Substitutions in a minibinder against thioredoxin

The target was thioredoxin: MASELIKHTTDATFEADVLQSSKPVLVDYWAEWCGPCKMIAPILDEVATGYDGKLQIAKMNVDENRDIPAKFGIRGIPTLMLFKDGQLAATKVGAMSKAQLTAFIDQQLA

The starting minibinder was: SKSAAELLDELSEEFAINFFEFRRRMEASGPGGSSPRTRRRVAELNRQWVLVFLLQEALENGEFSDDTILRAAQGVEREKDRLVRLIRQ

Folding the sequences together gives this model.
Amino acid sequence: MASELIKHTTDATFEADVLQSSKPVLVDYWAEWCGPCKMIAPILDEVATGYDGKLQIAKMNVDENRDIPAKFGIRGIPTLMLFKDGQLAATKVGAMSKAQLTAFIDQQLA
Amino acid sequence: SKSAAELLDELSEEFAINFFEFRRRMEASGPGGSSPRTRRRVAELNRQWVLVFLLQEALENGEFSDDTILRAAQGVEREKDRLVRLIRQ
């Protein structure tokens, strides 16, 4: 359902999916072994639905992709990065509630 | 002194960093490199991290007093510190 709105990006496609996107992109860096990464997945689905047309959500699996996480200095997961006009606008390390995530996004979309 | 919200935010970030470090270290050890004891301790650490998320939600919902949430978060902090030390041995 809402997972169809979430784009799965890779080292090879990140430039097009994120940096060249016409919409702001929220990137979630995750891995299968990360329990809280899986716990925030439903929250990301809800946010994707609520921001449809305003924001693209993309997920990057850090076990399958090593170049982009290294380039952006990912030191922990989950990490959420908001890109706006091809530039990193904000970063949050650690899981957060839906209210915290919504506030994080809204600060950047003003 | 830290509020419950401040402590939970700090713990959430610290867990995110510690898990990434330990997972990468386990991968660098190659096939069969990490012991069953280390894998168990990392799993215990993950369960403590789930509690941080649940406490963050409880704080926002007002289900418990801030002091109750703070005491629980401090318990998670102590267990995190113990597990991290054991994993790093």

All structures and binding effects described here came from computational prediction, and none from laboratory measurement.

The first variant changed A to Y at position 16, in the binder's first helix, and was predicted to be a poorer binder than the starting design. A16 had rested against target G76 and I77, with a backbone-to-backbone hydrogen bond to I77. Tyrosine also reached target W33, I74 and R75, but the binder shifted and that bond disappeared, as did those from binder D9 to target Q100 and from binder S12 to the backbone of target A95. The ring probably prevented the backbones from approaching closely. The starting design remained the current lead.

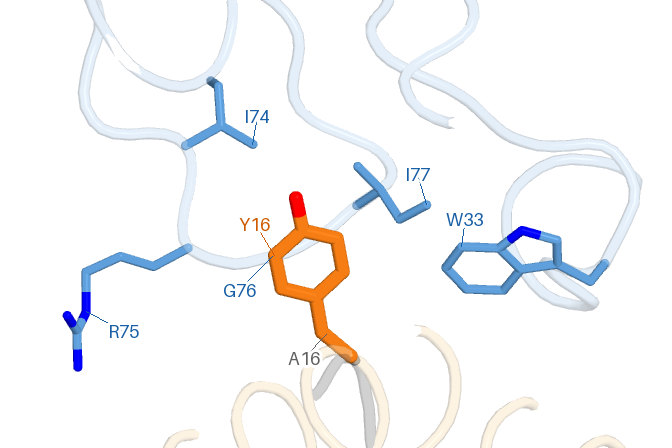
A to Y at position 16, with the old binder laid onto the new pose, the old side chain in gray, the new in orange, and target W33, I74, R75, G76 and I77 in blue. These views use one predicted model apiece and draw its polar contacts as dashes; only those that persist from model to model count as bonds in the text.

With A to I at position 16, the target was expected to be engaged far worse than by the current lead. No reliable bound arrangement emerged, so there were no new contacts to compare. A branched side chain may simply not have fitted where alanine met target G76 and I77.

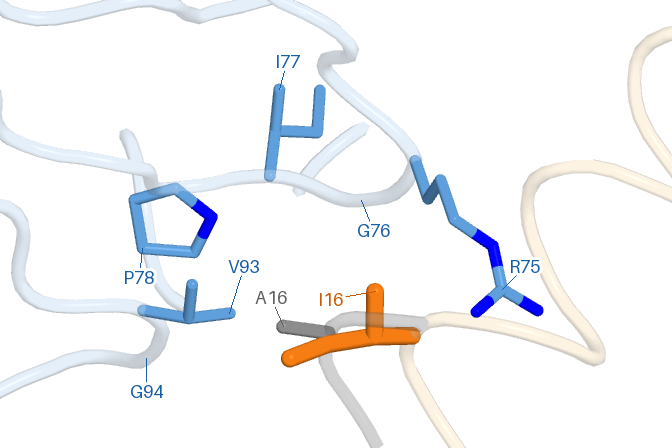
A to I at position 16, near target G76, I77, P78 and V93.

Changing R to H at position 23, in the first helix, appeared to improve predicted binding. Both side chains lay against target W33, so the contacts did not explain the gain. This variant became the current lead.

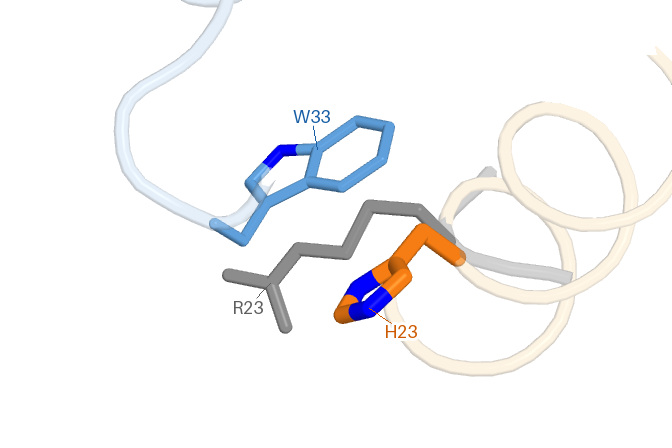
R to H at position 23, beside target W33.

Relative to the current lead, E to R at position 60, in the second helix, gave a poorer predicted binder. Glutamate had formed a hydrogen bond with target S97, whereas arginine only grazed target S97 and A99. A carboxylate can accept a hydrogen bond from serine and an arginine side chain cannot, which may explain the loss.

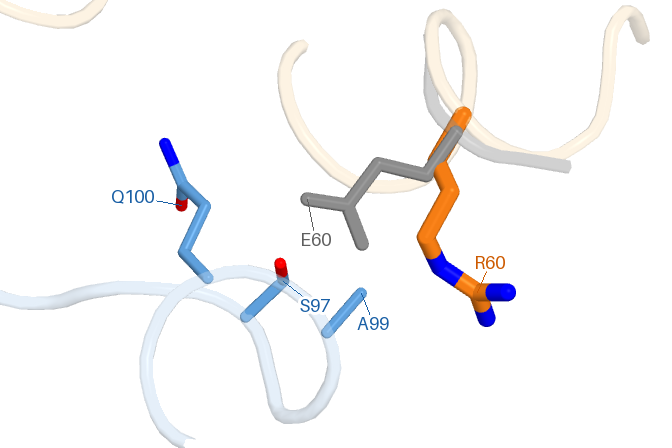
E to R at position 60, with target S97, A99 and Q100.

With F to V at position 20, in the first helix, modelled engagement was worse than for the current lead. Phenylalanine had spanned target W33, R75, G76 and I77, while valine reached only W33 and G76. Binder R24 also lost its hydrogen bond to the backbone of target V62, its salt bridge with target D63 and its contact with target R66. Valine seemed too small to cover this patch.

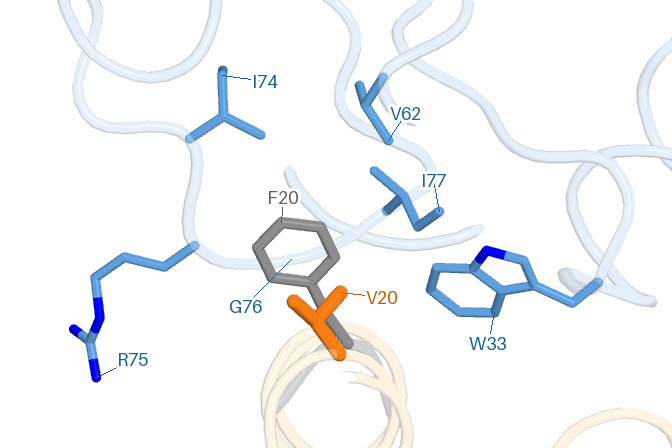
F to V at position 20, with target W33, R75, G76 and I77.

The substitution of I to V at position 17, also in the first helix, appeared to leave predicted binding about the same. Valine still leaned on target R75, and binder L54 picked up a contact with target M39. A shorter hydrophobic side chain seemed sufficient, but the current lead kept I17.

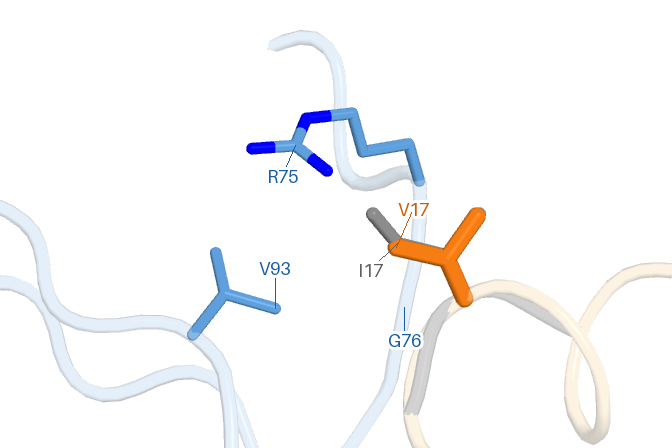
I to V at position 17, near target R75, G76 and V93.

Compared with the current lead, E to Q at position 13, in the first helix, produced a roughly equivalent predicted binder and was not retained. Glutamine preserved the contact with target V93 but gave up the salt bridge with target R75, while binder E60 gained a contact with target A99. The charge pair therefore seemed dispensable.

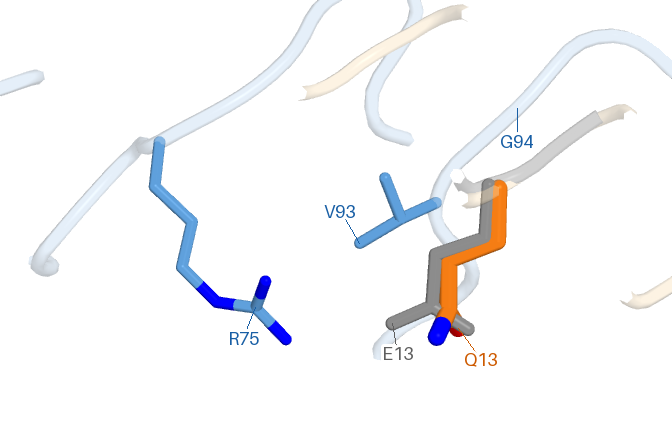
E to Q at position 13, with target R75, V93 and G94.

With V to L at position 50, in the second helix, the target was predicted to be engaged about as well as by the current lead. Valine had touched target M39, and the longer leucine extended to target G35 and P36 as well. The wider contact brought no evident benefit, and V50 stayed.

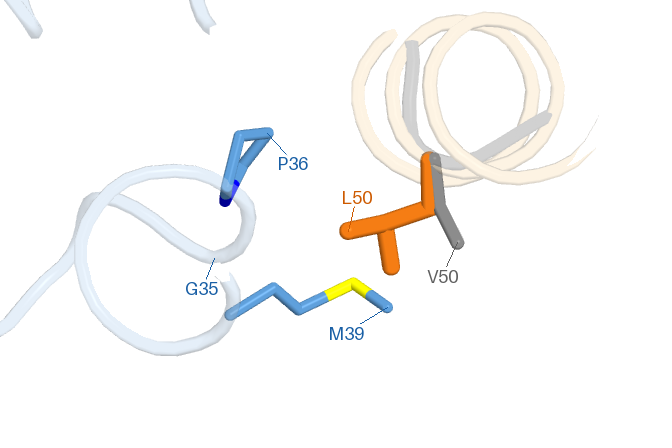
V to L at position 50, beside target G35, P36 and M39.

Changing I to Q at position 17 appeared to impair computed binding. Isoleucine had sat against target R75, but glutamine made only glancing contact with target R75 and G76, and a new contact between binder L54 and target M39 did not compensate. Since valine had been tolerated, this position probably favored a nonpolar group, which can lie along the hydrocarbon part of an arginine.

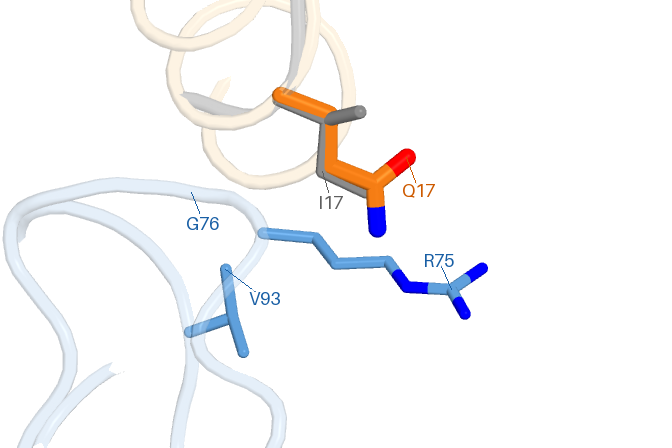
I to Q at position 17, near target R75, G76 and V93.

Relative to the current lead, F to Y at position 19, in the first helix, made a comparable binder in the prediction. Either ring rested on target W33, suggesting that the added hydroxyl mattered little. The substitution was not carried forward.

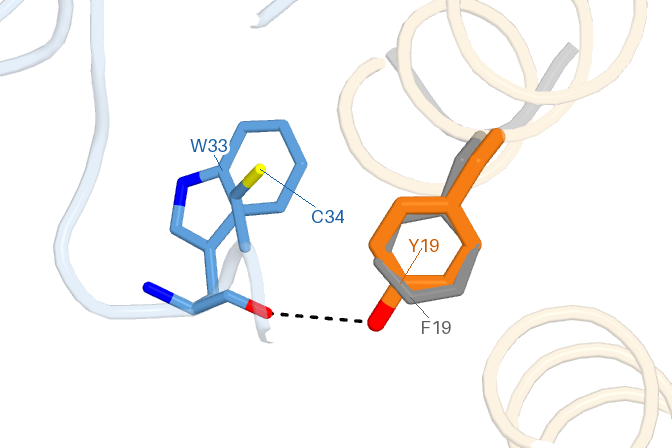
F to Y at position 19, with target W33 and C34.

With D to A at position 9, early in the first helix, the target was expected to be engaged worse than by the current lead. Aspartate had made a hydrogen bond with target Q100, while alanine had no lasting contact with the target. Removal of the polar group was the likely cause.

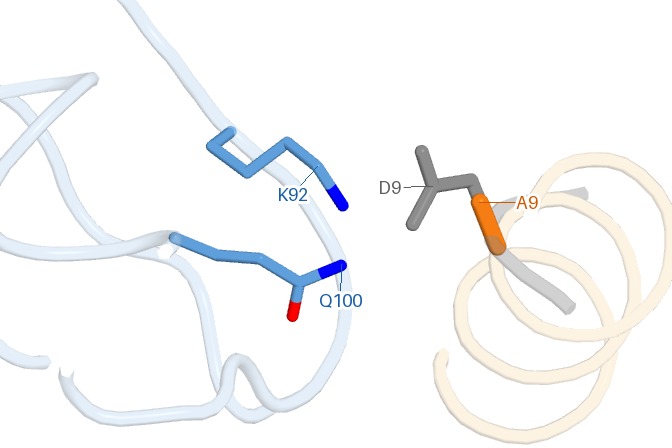
D to A at position 9, near target K92 and Q100.

The substitution of F to I at position 20 appeared to impair predicted binding severely. Isoleucine kept target W33 but no longer reached target R75, G76 or I77. Binder A16 lost its packing against target I77, and binder R24 its polar links to target V62 and D63. Together with the valine result, this suggested that hydrophobicity alone was insufficient and that the site suited a broad, flat ring.

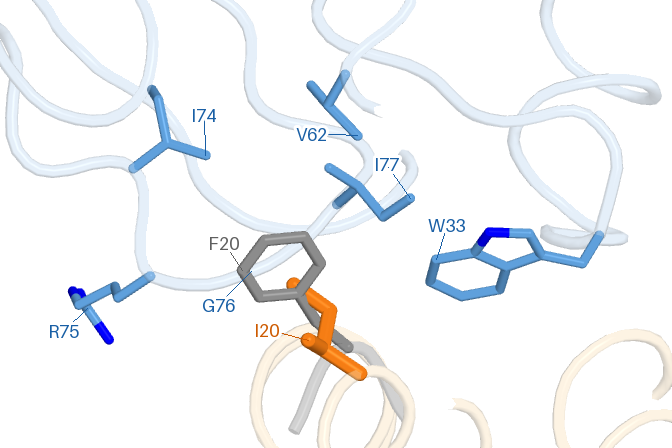
F to I at position 20, with target W33, R75, G76 and I77.

Set against the current lead, D to N at position 9 yielded an about equal predicted binder. Asparagine maintained the hydrogen bond to target Q100 that alanine had lost, so the bond seemed to matter more than the negative charge. The current lead kept D9.

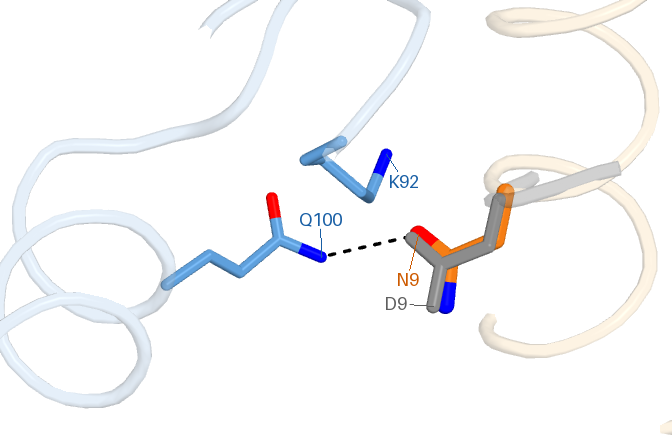
D to N at position 9, near target K92 and Q100.

With W to A at position 49, in the second helix, modelled engagement was better than for the current lead. Tryptophan had pressed against target C34, P36, I77 and P78, whereas alanine touched only P36. Elsewhere, binder H23 gained a hydrogen bond to target D63, binder N46 gained one to the backbone of target G35, and binder V50 met that same glycine, although binder F20 lost contact with target W33. Removing the bulky ring may have let its neighbors settle more comfortably. This variant, carrying H23 and A49, became the current lead.

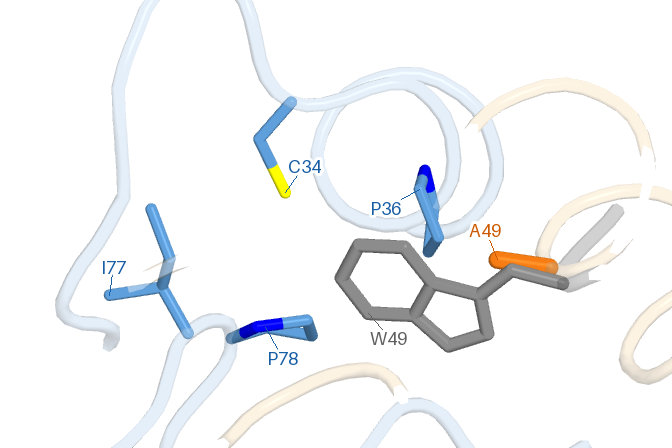
W to A at position 49, with target C34, P36, I77 and P78.

Changing F to E at position 19 appeared to improve computed binding. Phenylalanine had lain against target W33 and P36, which glutamate scarcely reached. Binder F20 regained target W33, while binder H23 lost hydrogen bonds to target W33 and D63, and binder E27 no longer sat close to the like charge of D63. Restored ring packing and reduced repulsion may have helped, though these mixed changes left the cause uncertain. E19 joined the current lead.

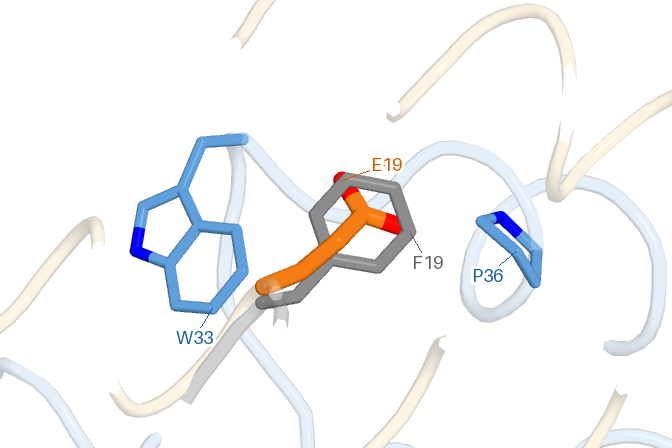
F to E at position 19, beside target W33 and P36.

Relative to the current lead, A to W at position 16 gave a much poorer predicted binder. Tryptophan spread over target R75, G76, I77, P78 and V93, with hydrogen bonds to target T79 and the backbones of G76 and P78. However, the backbone bond to target I77 vanished, and binder D9, S12 and E13 lost their polar links to target Q100, A95 and R75, respectively. As with tyrosine and isoleucine, extra bulk seemed incompatible with the close fit that alanine allowed.

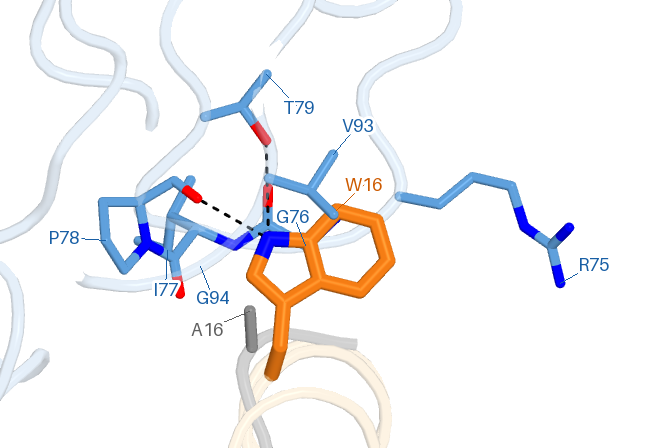
A to W at position 16, with target R75, G76, I77, P78, T79 and V93.

With H to R at position 23, restoring the original residue, the target was predicted to be engaged about as well as by the current lead. Both residues contacted target W33, and in the variant binder E19 also reached W33 while binder N46 bonded to the backbone of target G35. Histidine's earlier advantage may have depended on the residues then at binder positions 19 and 49. H23 was retained.

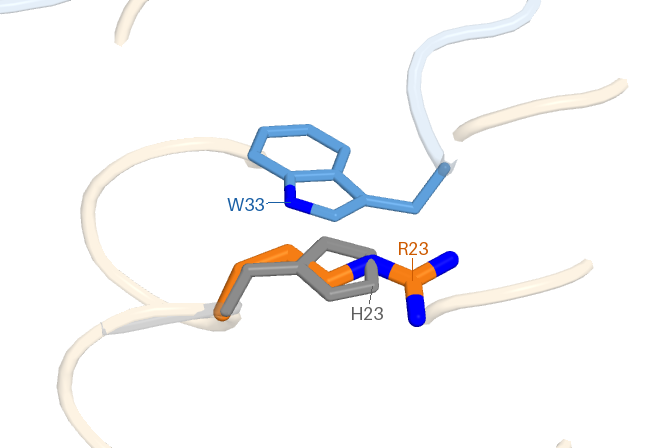
H to R at position 23, beside target W33.

The best design overall combined R to H at position 23, W to A at position 49 and F to E at position 19. It was predicted to bind far better than the start, with a confidently modelled interface.

Its sequence was: SKSAAELLDELSEEFAINEFEFHRRMEASGPGGSSPRTRRRVAELNRQAVLVFLLQEALENGEFSDDTILRAAQGVEREKDRLVRLIRQ

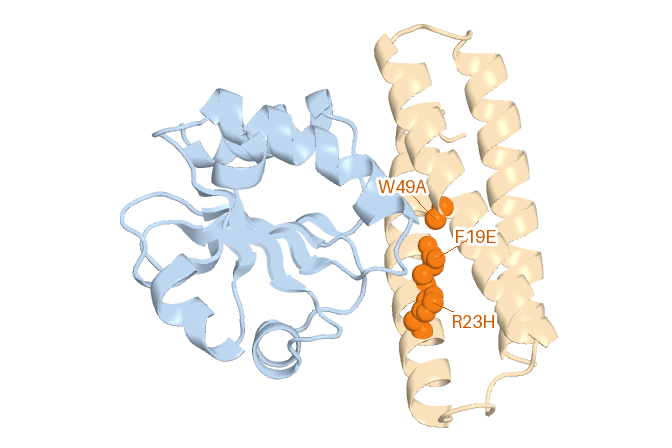
The whole final complex, with the target in pale blue, the binder in pale orange and the side chains that differ from the start as orange spheres.

Taken together, the predictions favored a first helix fitted closely to the target loop from I74 to I77. On the binder, that meant a small alanine at position 16, permitting the backbone hydrogen bond, and an aromatic ring at position 20, bridging the loop and target W33. Position 17 suited a nonpolar side chain against target R75, and position 9 a hydrogen-bonding partner for target Q100. Neither position 9 nor position 13 appeared to need a charge.

On the second helix, the predictions preferred alanine to tryptophan at position 49, beside target P36, and accepted valine or leucine at position 50. With A49 present, they also preferred glutamate to phenylalanine back at position 19. Binder F53 covered target M39, I40, I43 and M96, and binder S12 and R24 supplied polar contacts, but none of these was varied. The changes to avoid, as modelled, were bulk at position 16, branched aliphatic residues at 20, glutamine at 17, alanine at 9 and arginine at 60. A side chain that touched more of the target did not reliably make a better predicted binder.